# Tuning a minibinder against a nuclear transport factor 2 family protein

The starting design is a helical minibinder of 90 residues that lays its second helix across its target, a nuclear transport factor 2 family protein from Pseudomonadota.

Target sequence: MDVTLDSIERETEAILAVERRRQHALIAVDLGALDALFAEDLVHVHSTGRVHDKTALLRHIERKRGFIAIERGALTIRIEGAFAVMTGPMRSLMREADGSTAWMPSFVTQVLRRDAHGWRFISFQLTVDREA

Starting binder sequence: GKEELIELARRAVAFAKEPAQKGKYSPKEAKYRTYMARQFLDDFLEELADYPEYRDEVVEELRRFMREELADADPEKREAAVRFVEKVVQ

Computed backbone of the complex, before any changes:
């Protein structure tokens, strides 16, 4: 019996659950849930290249309230010790300042770190798909 | 700060100018550039909310900059772009 494979499957499921909670919390503007999901040293890189730390990102989410829906395709997760790298597509339906809505496909790299309380995000970066 | 606001505004204008150049870009590239222009405009608006004391000066600089940068564009399209930015900033 391979206990290492069972552990990888459990941690992979835990990471996917954390990602689902992030998506739900973004849509609901649940700042308490996001605070629990983001590590204190989070680095978030937006499509424009603008970079937020955790405090700035939470303020941005509260102000913008922009997510209507989030779609992810197939996610690839690699676990190395206390760190995980998750990659995959992301498409978001956003409220824009002018009242319009927009979809734009992207590919996202996220890094998570596990601590005593679970997995938390430490990095998020996306590249917009120019050919979609 | 004020310099950061002006730079964000210039980026928004640059991206808005490029989709207005008819025939230069494929439909997918034009869609991408329009999306990016909106994202830079969103960044500008968020920064402006933190520095409301610069609002009138920056909006006036933005209006002047847009008219200068789009001087060679179709006048109707230039003024429509200026009106769009003014509407979103208000």
């Amino acid at each position: 019996m391979d206990v290492t494979l069972d552990s990888i499957e459990r941690e992979t499921e835990a990471i996917l659950a954390v990602e689902r909670r992030r998506q739900h919390a973004l849509i609901a503007v649940d700042l308490g849930a996001l605070d629990a999901l983001f590590a204190e040293d989070l680095v978030h890189v937006h499509s424009t290249g603008r970079v937020h730390d955790k405090t700035a990102l939470l303020r941005h989410i509260e102000r913008k309230r922009g997510f209507i829906a989030i779609e992810r395709g197939a996610l690839t997760i690699r676990i190395e010790g206390a760190f995980a790298v998750m990659t995959g597509p992301m498409r978001s339906l956003m409220r824009e300042a002018d009242g319009s809505t927009a979809w734009m496909p992207s590919f996202v790299t996220q890094v998570l770190r596990r601590d005593a309380h679970g997995w938390r995000f430490i990095s998020f970066q996306l590249t917009v798909d120019r050919e979609a | 700060g004020k310099e950061e606001l002006i730079e964000l505004a210039r980026r928004a204008v640059a991206f808005a100018k490029e989709p207005a150049q008819k025939g230069k870009y494929s439909p997918k590239e034009a869609k991408y550039r329009t999306y990016m222009a909106r994202q830079f405009l969103d960044d500008f608006l968020e920064e402006l909310a933190d520095y409301p004391e610069y609002r009138d000066e920056v909006v006036e600089e933005l209006r002047r900059f847009m008219r200068e940068e789009l001087a060679d564009a179709d006048p109707e399209k230039r003024e429509a772009a200026v009106r769009f930015v003014e509407k979103v900033v208000q």

The early part of helix 2 makes largely nonpolar contacts. Binder K31, Y32 and Y35 cover a patch formed by target M104, V128 and R130, while binder E29 pairs with R130 and binder K28 hydrogen-bonds to the backbone of target E131. Midway along, binder M36, F40 and D43 gather around the target loop residue T48, and binder R38 pairs with target D98. The later part of the helix is acidic: D42, D43, E46, E47 and D50 form salt bridges with a basic region of the target made of R50, R59, R63 and K64.

All structures and binding effects described here come from a computer model, not from measurement. Each variant carries one substitution and is compared with the parent, the best design up to that point.

## F40Y

F40Y is predicted to be tolerated, with binding about level with the parent's. Phenylalanine in the middle of helix 2 rests against target T48, and tyrosine does the same. The ring seems to supply the contact, and the added hydroxyl finds no steady partner. The parent keeps F40.

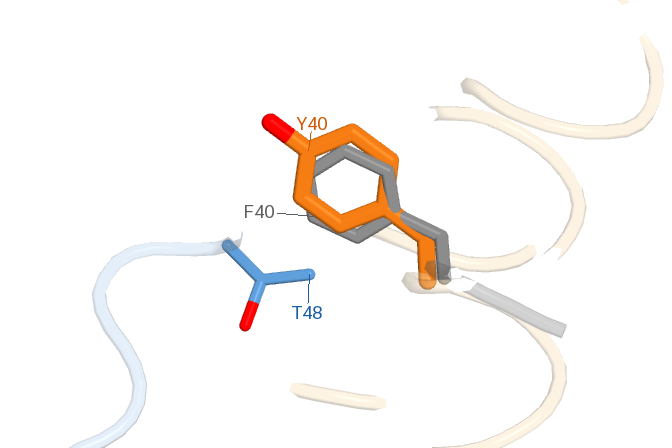
F40Y beside target T48, with the old side chain in gray, the new one in orange and the target in blue. The close-ups each come from a single predicted structure, whose polar contacts are dashed; the description keeps to bonds found in a majority of the models.

## F44M

Predicted affinity is essentially unchanged by F44M. Neither side chain at this helix 2 position makes lasting contact with the target. Binder M36 loses its packing against target T48, apparently at little cost, and the substitution is not carried forward.

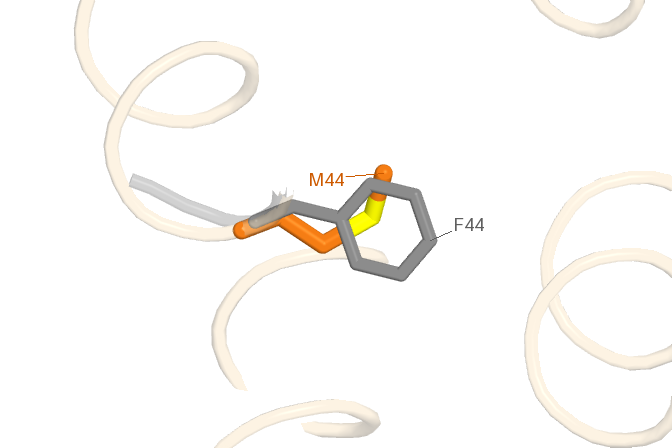
F44M, with no target residue near enough to be drawn.

## Y32F

With Y32F, the modelled interface holds steady. Phenylalanine lies against target V128 and R130 just as tyrosine does, which suggests that this part of helix 2 uses the flat aromatic surface and has little need of the hydroxyl. Y32 stays.

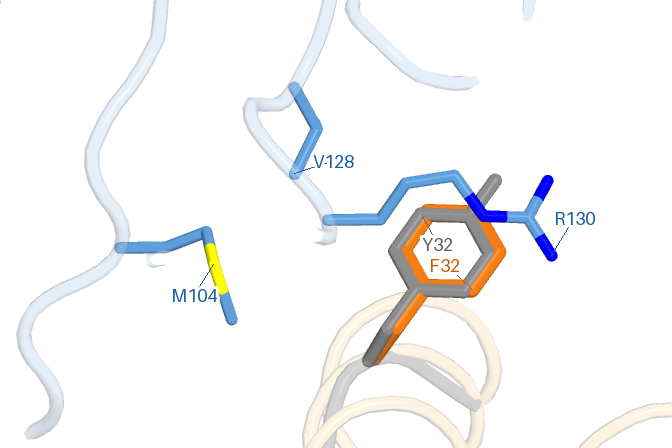
Y32F with target M104, V128 and R130.

## A49E

A49E is predicted to boost binding. Alanine, late in helix 2, only grazes target R63, whereas the longer, negatively charged glutamate forms a salt bridge with it. Elsewhere, target R50 gains a salt bridge with binder E4 and loses one with binder D43.

The likely source of the gain is that a nearly idle position now complements the target's basic surface. The A49E variant becomes the parent.

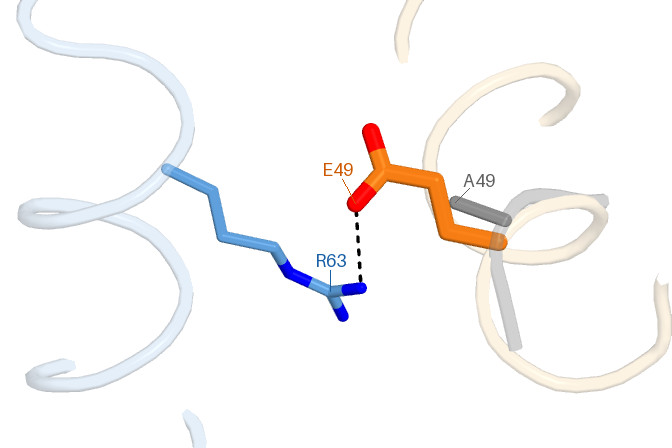
A49E beside target R63.

## E46D

Shortening a nearby acid with E46D leaves predicted affinity about where it was. In the parent, E46 forms salt bridges with target R50 and R63, hydrogen-bonds to H60 and packs against H60 and R63. Aspartate preserves the salt bridges and the H60 packing. It gives up the H60 hydrogen bond and adds a backbone hydrogen bond with R63, while binder E49 loses its bridge to that arginine.

Keeping the negative charge appears to be enough to absorb these shifts. The parent retains E46.

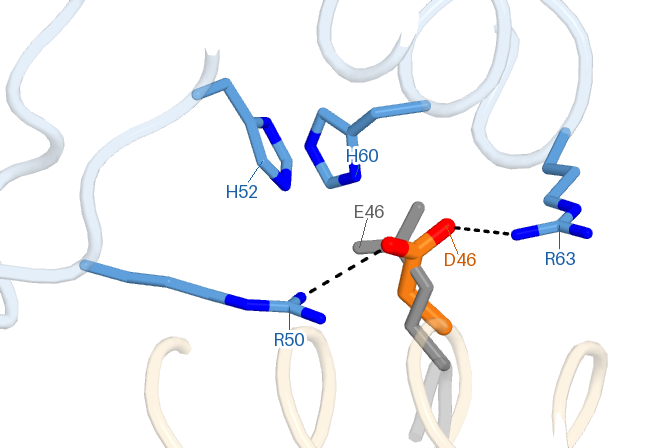
E46D among target R50, H52, H60 and R63.

## Y35Q

Y35Q is predicted to be neutral. The tyrosine on helix 2 sits against the hydrophobic target residues M104 and V128, while glutamine only skims these and the neighbouring W103 and P105. At the same time, binder M36 gains contact with target V128, binder Q39 hydrogen-bonds to target S47, and binder D42 is no longer close to the like charge of target E96.

These gains plausibly offset the lost packing. The parent is unchanged.

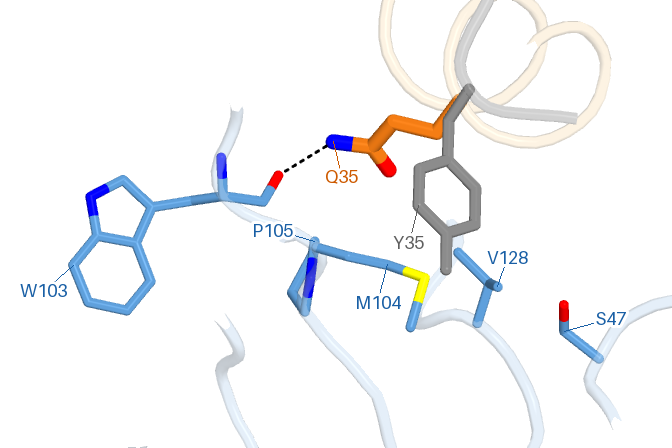
Y35Q with target S47, W103, M104, P105 and V128.

## D42E

D42E is predicted to diminish binding. This helix 2 aspartate has mixed surroundings, pairing with target K64 while lying near the acidic target E96. Glutamate keeps both relationships and adds packing against K64. Around target R50, binder E4 loses its salt bridge, and binder D43 trades a backbone hydrogen bond for a salt bridge.

The longer side chain may nudge the helix out of its preferred seat, but the contacts give no clear cause. D42 is kept.

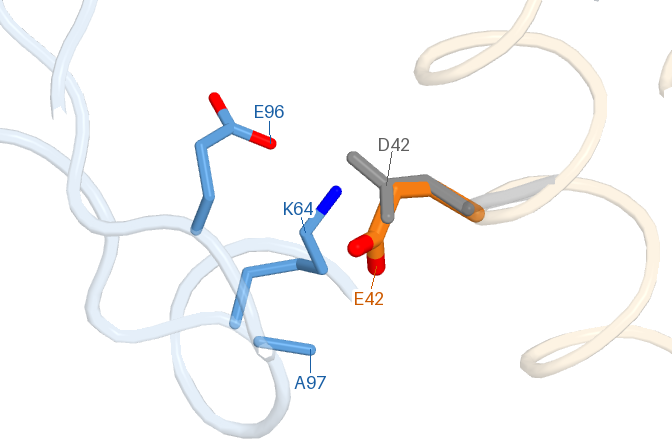
D42E with target K64, E96 and A97.

## E29Q

Removing a charge with E29Q makes little difference to predicted binding. Glutamate, early in helix 2, forms a salt bridge with target R130, and glutamine has no persistent target contact. The unfavorable approach of binder R33 to R130 also disappears, so the loss of an attraction may be balanced by the loss of a repulsion. The parent keeps E29.

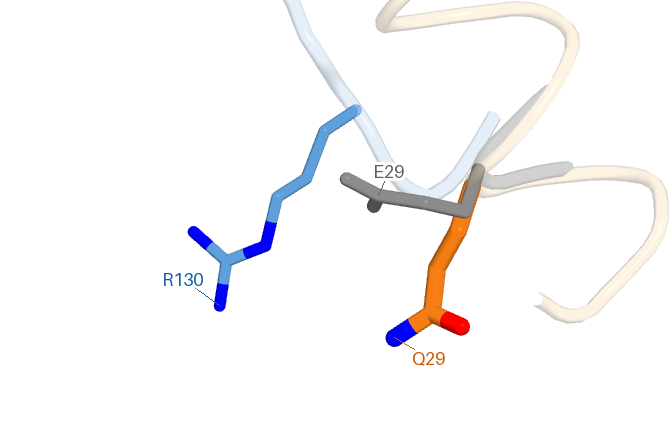
E29Q beside target R130.

## Y32R

Predicted affinity falls with Y32R. Arginine still touches target R130, but it loses the tyrosine's packing against V128 and brings a positive charge close to that of R130. Among other shifts, binder M36 meets target S47, and target R50 again swaps its salt bridge from binder E4 to D43.

Since phenylalanine is tolerated here, the position seems to need an uncharged side chain that can cover V128. Y32 remains.

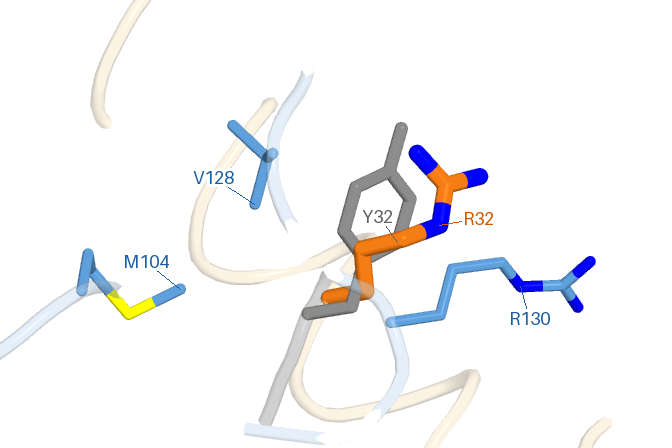
Y32R with target M104, V128 and R130.

## R38F

With R38F, the modelled interface deteriorates. In the current parent, this helix 2 arginine lies against target E96. Phenylalanine contacts both E96 and D98, while the salt bridges from binder E4 to target R50 and from binder D50 to target R59 are lost.

A positive side chain probably suits this acidic loop better than a nonpolar ring does, even without a steady salt bridge. The substitution is dropped.

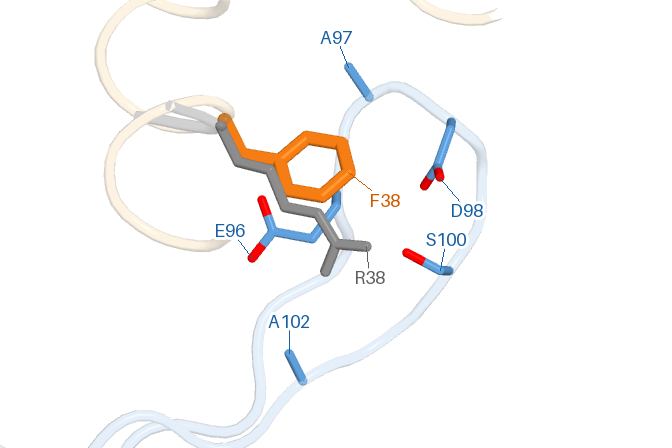
R38F with target E96, A97, D98, S100 and A102.

## E4D

E4D, in helix 1, is predicted to be tolerated. Glutamate reaches target R50 to form a salt bridge, but the shorter aspartate makes no stable contact. Binder D43 resumes its own bridge with R50, which suggests that these acids can stand in for one another. The parent keeps E4.

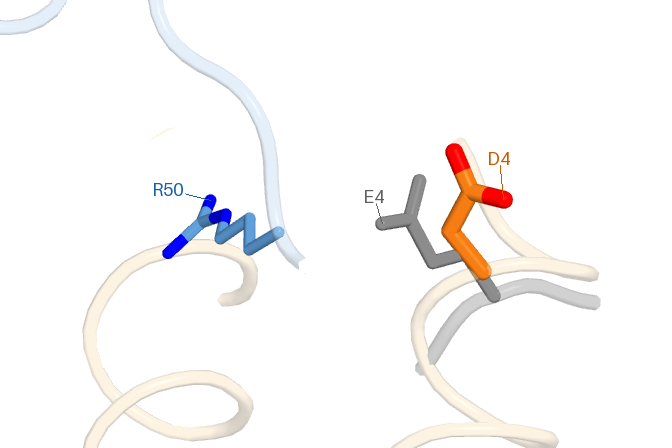
E4D with target R50.

## E46H

Predicted affinity is lower for E46H than for the parent. Histidine packs against target R63 and K64 and makes a backbone hydrogen bond with R63, but the glutamate's salt bridges with R50 and R63 and its hydrogen bond to H60 are gone. Binder D43 also loses packing against target T48.

Aspartate lacks the H60 hydrogen bond too and is tolerated, so the missing negative charge is the likelier cause. E46 stays.

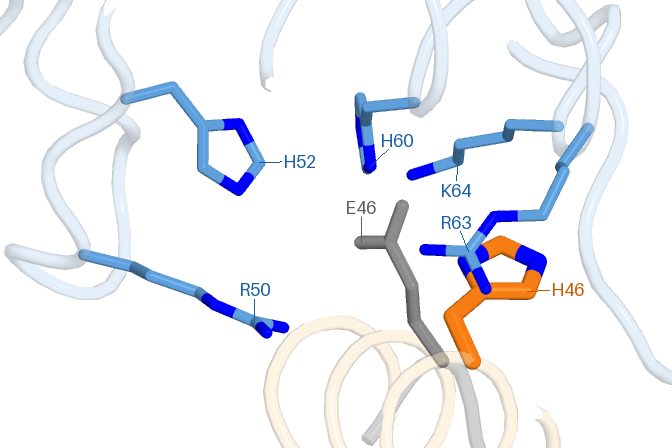
E46H among target R50, H52, H60, R63 and K64.

## E29Y

E29Y leaves the modelled interface about as favorable as before. Tyrosine replaces the salt bridge to target R130 with packing against the same residue. Binder R33 is no longer near R130, and binder E4 loses its bridge to target R50. Together with E29Q, this implies that the ion pair at position 29 is dispensable. The variant is not adopted.

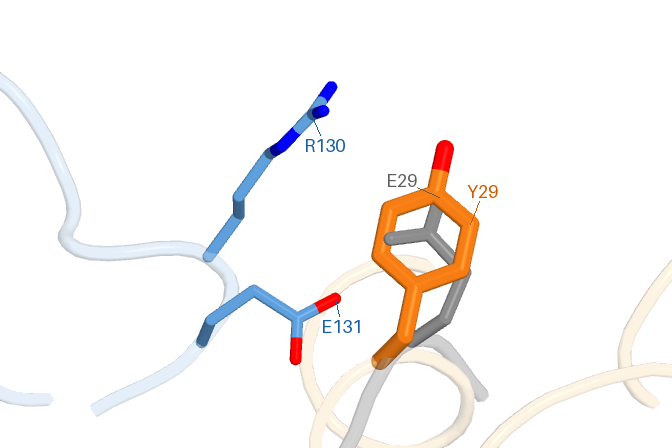
E29Y with target R130 and E131.

## L45K

L45K has no appreciable effect on predicted affinity. Although position 45 lies within helix 2, neither leucine nor lysine engages the target consistently. Both residues are comfortable in a helix, which may be why so large a change in polarity passes unnoticed. L45 is retained.

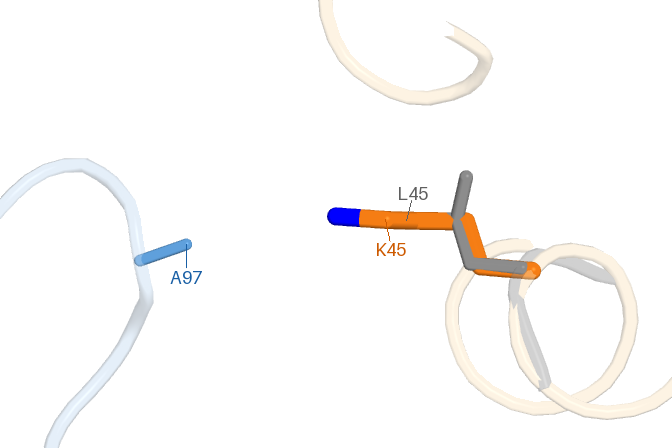
L45K near target A97.

## L45P

At the same position, L45P is predicted to be severely damaging. Leucine has no steady target contact to lose, yet with proline the model can no longer place the binder reliably.

Proline lacks the backbone amide hydrogen needed for helical hydrogen bonding and tends to kink a helix. Given that lysine is tolerated, distortion of the main binding helix is the probable explanation. The parent stands.

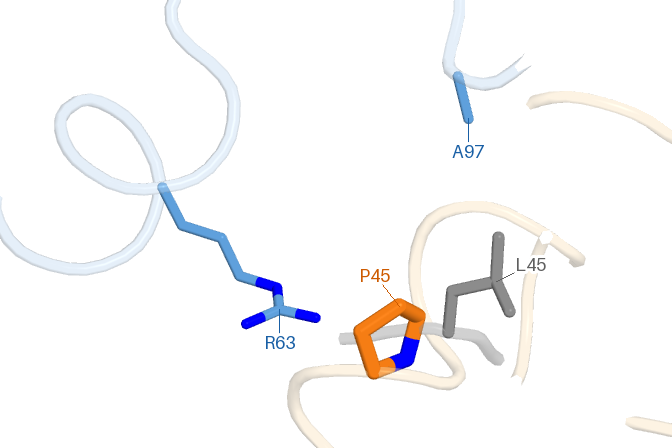
L45P near target R63 and A97.

## Y35I

The substitution Y35I is predicted to be advantageous. Isoleucine maintains the tyrosine's packing against target M104 and V128. Around it, binder M36 now reaches V128, and binder Q39 both hydrogen-bonds to target S47 and lies against M104.

Glutamine at position 35 allows similar gains by M36 and Q39, but makes only glancing contact itself. Isoleucine seems to combine two useful properties: it is compact enough to let its neighbours approach, and hydrophobic enough to hold the patch. The parent is now A49E+Y35I.

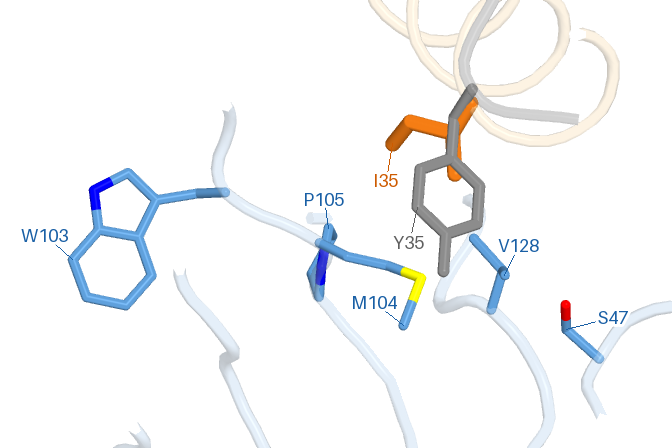
Y35I with target S47, W103, M104, P105 and V128.

## E46K

Reversing a charge with E46K makes predicted affinity fall sharply. Lysine rests against target R63 and K64, without the salt bridges to R50 and R63 or the hydrogen bond to H60. It also adds positive charge to an already basic region.

The substitutions here form a series consistent with electrostatics: acidic aspartate is tolerated, mostly neutral histidine is damaging and positive lysine is far more so. E46 is kept.

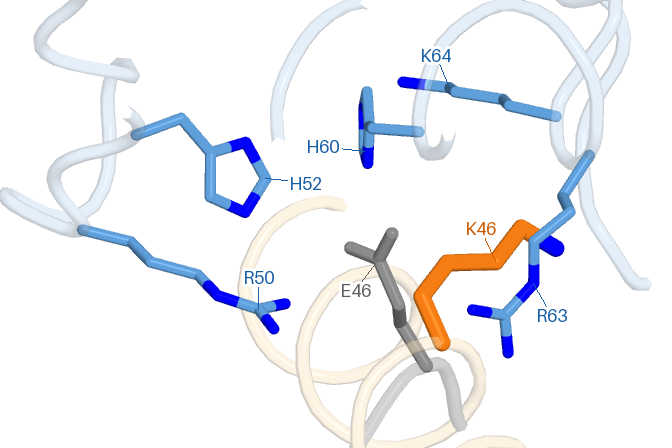
E46K among target R50, H52, H60, R63 and K64.

## D43L

With D43L, the modelled interface deteriorates greatly. Leucine has roughly the shape of aspartate and still packs against target T48 and R50, but the hydrogen bond to T48 and the backbone hydrogen bond with R50 vanish. Binder E46 and E47 also lose their salt bridges with R50.

This suggests that D43 organizes a polar network, holding R50 where other acids on helix 2 can reach it. The parent retains D43.

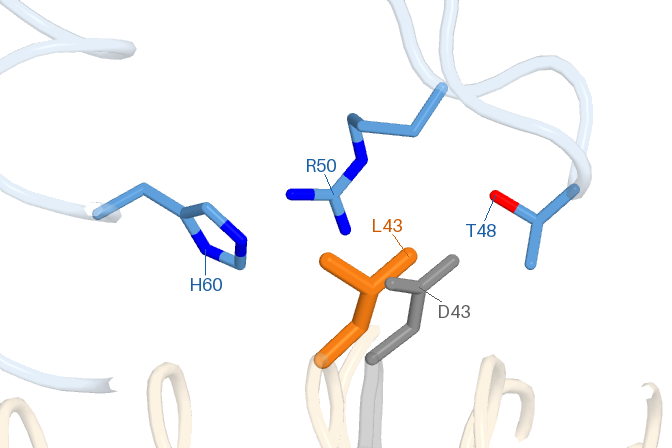
D43L with target T48, R50 and H60.

## E61K

Predicted affinity rises with E61K. The position is in helix 3, and neither glutamate nor lysine makes sustained contact with the target, so the contacts do not explain the result. An altered charge balance within the acid-rich binder is one untested possibility. E61K is carried forward.

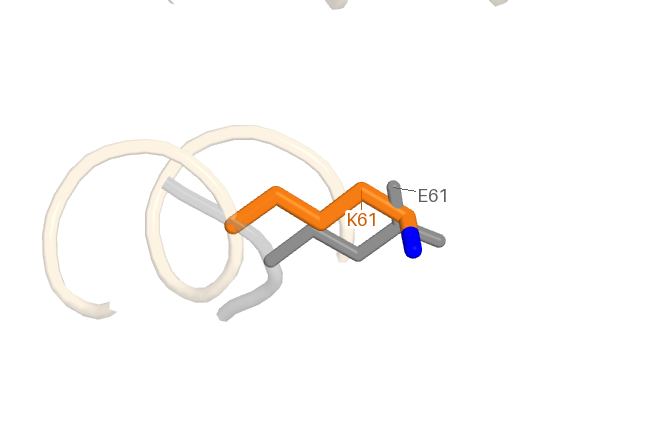
E61K, with no target residue near enough to be drawn.

## Y35I+A49E+E61K

The best design overall combines Y35I+A49E+E61K. Its predicted binding is far better than that of the starting design, and its interface is modelled with confidence.

Final binder sequence: GKEELIELARRAVAFAKEPAQKGKYSPKEAKYRTIMARQFLDDFLEELEDYPEYRDEVVEKLRRFMREELADADPEKREAAVRFVEKVVQ

Helix 2 still provides most of the interface, with I35 on the hydrophobic patch and E49 paired with target R63. Some details differ from earlier parents: binder E46 bridges to target R63 but no longer to R50, and binder D42 meets target K64 through a backbone hydrogen bond. From helix 1, E4 pairs with target R50. From helix 4, F84, K87 and V88 lie against the target loop at A97 and D98.

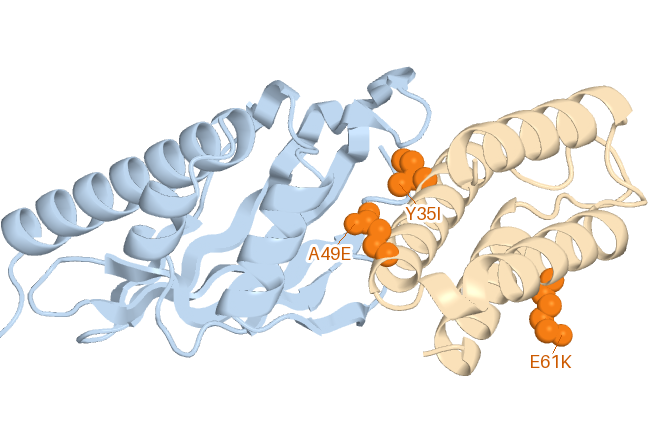
The final complex, with the target in pale blue, the binder in pale orange and the side chains from Y35I+A49E+E61K as orange spheres.

## What this target wants from a binder

The predictions favor an unbroken helix that presents acids to the target's basic region of R50, R59, R63 and K64. Binder position 46 needs a negative charge, from either glutamate or aspartate, and glutamate at 49 extends an acidic face that includes E47 and D50. Aspartate is preferred over leucine at 43, where it hydrogen-bonds to target T48, and over glutamate at 42.

Against target M104 and V128, the predictions favor uncharged packing, with an aromatic ring at binder position 32 and the compact, hydrophobic isoleucine at 35, supported by M36 and Q39. Either phenylalanine or tyrosine serves at 40. Arginine at 38 suits the target's acidic loop better than phenylalanine. Binder positions 4, 29 and 44 accept the substitutions tried, and lysine is favored at 61 for reasons the contacts do not reveal.

The changes to avoid, according to the predictions, are positive charge at binder positions 32 and 46, loss of the acid at 46, nonpolar replacements at 38 and 43, and proline within the binding helix, even at a position that makes no steady contact with the target.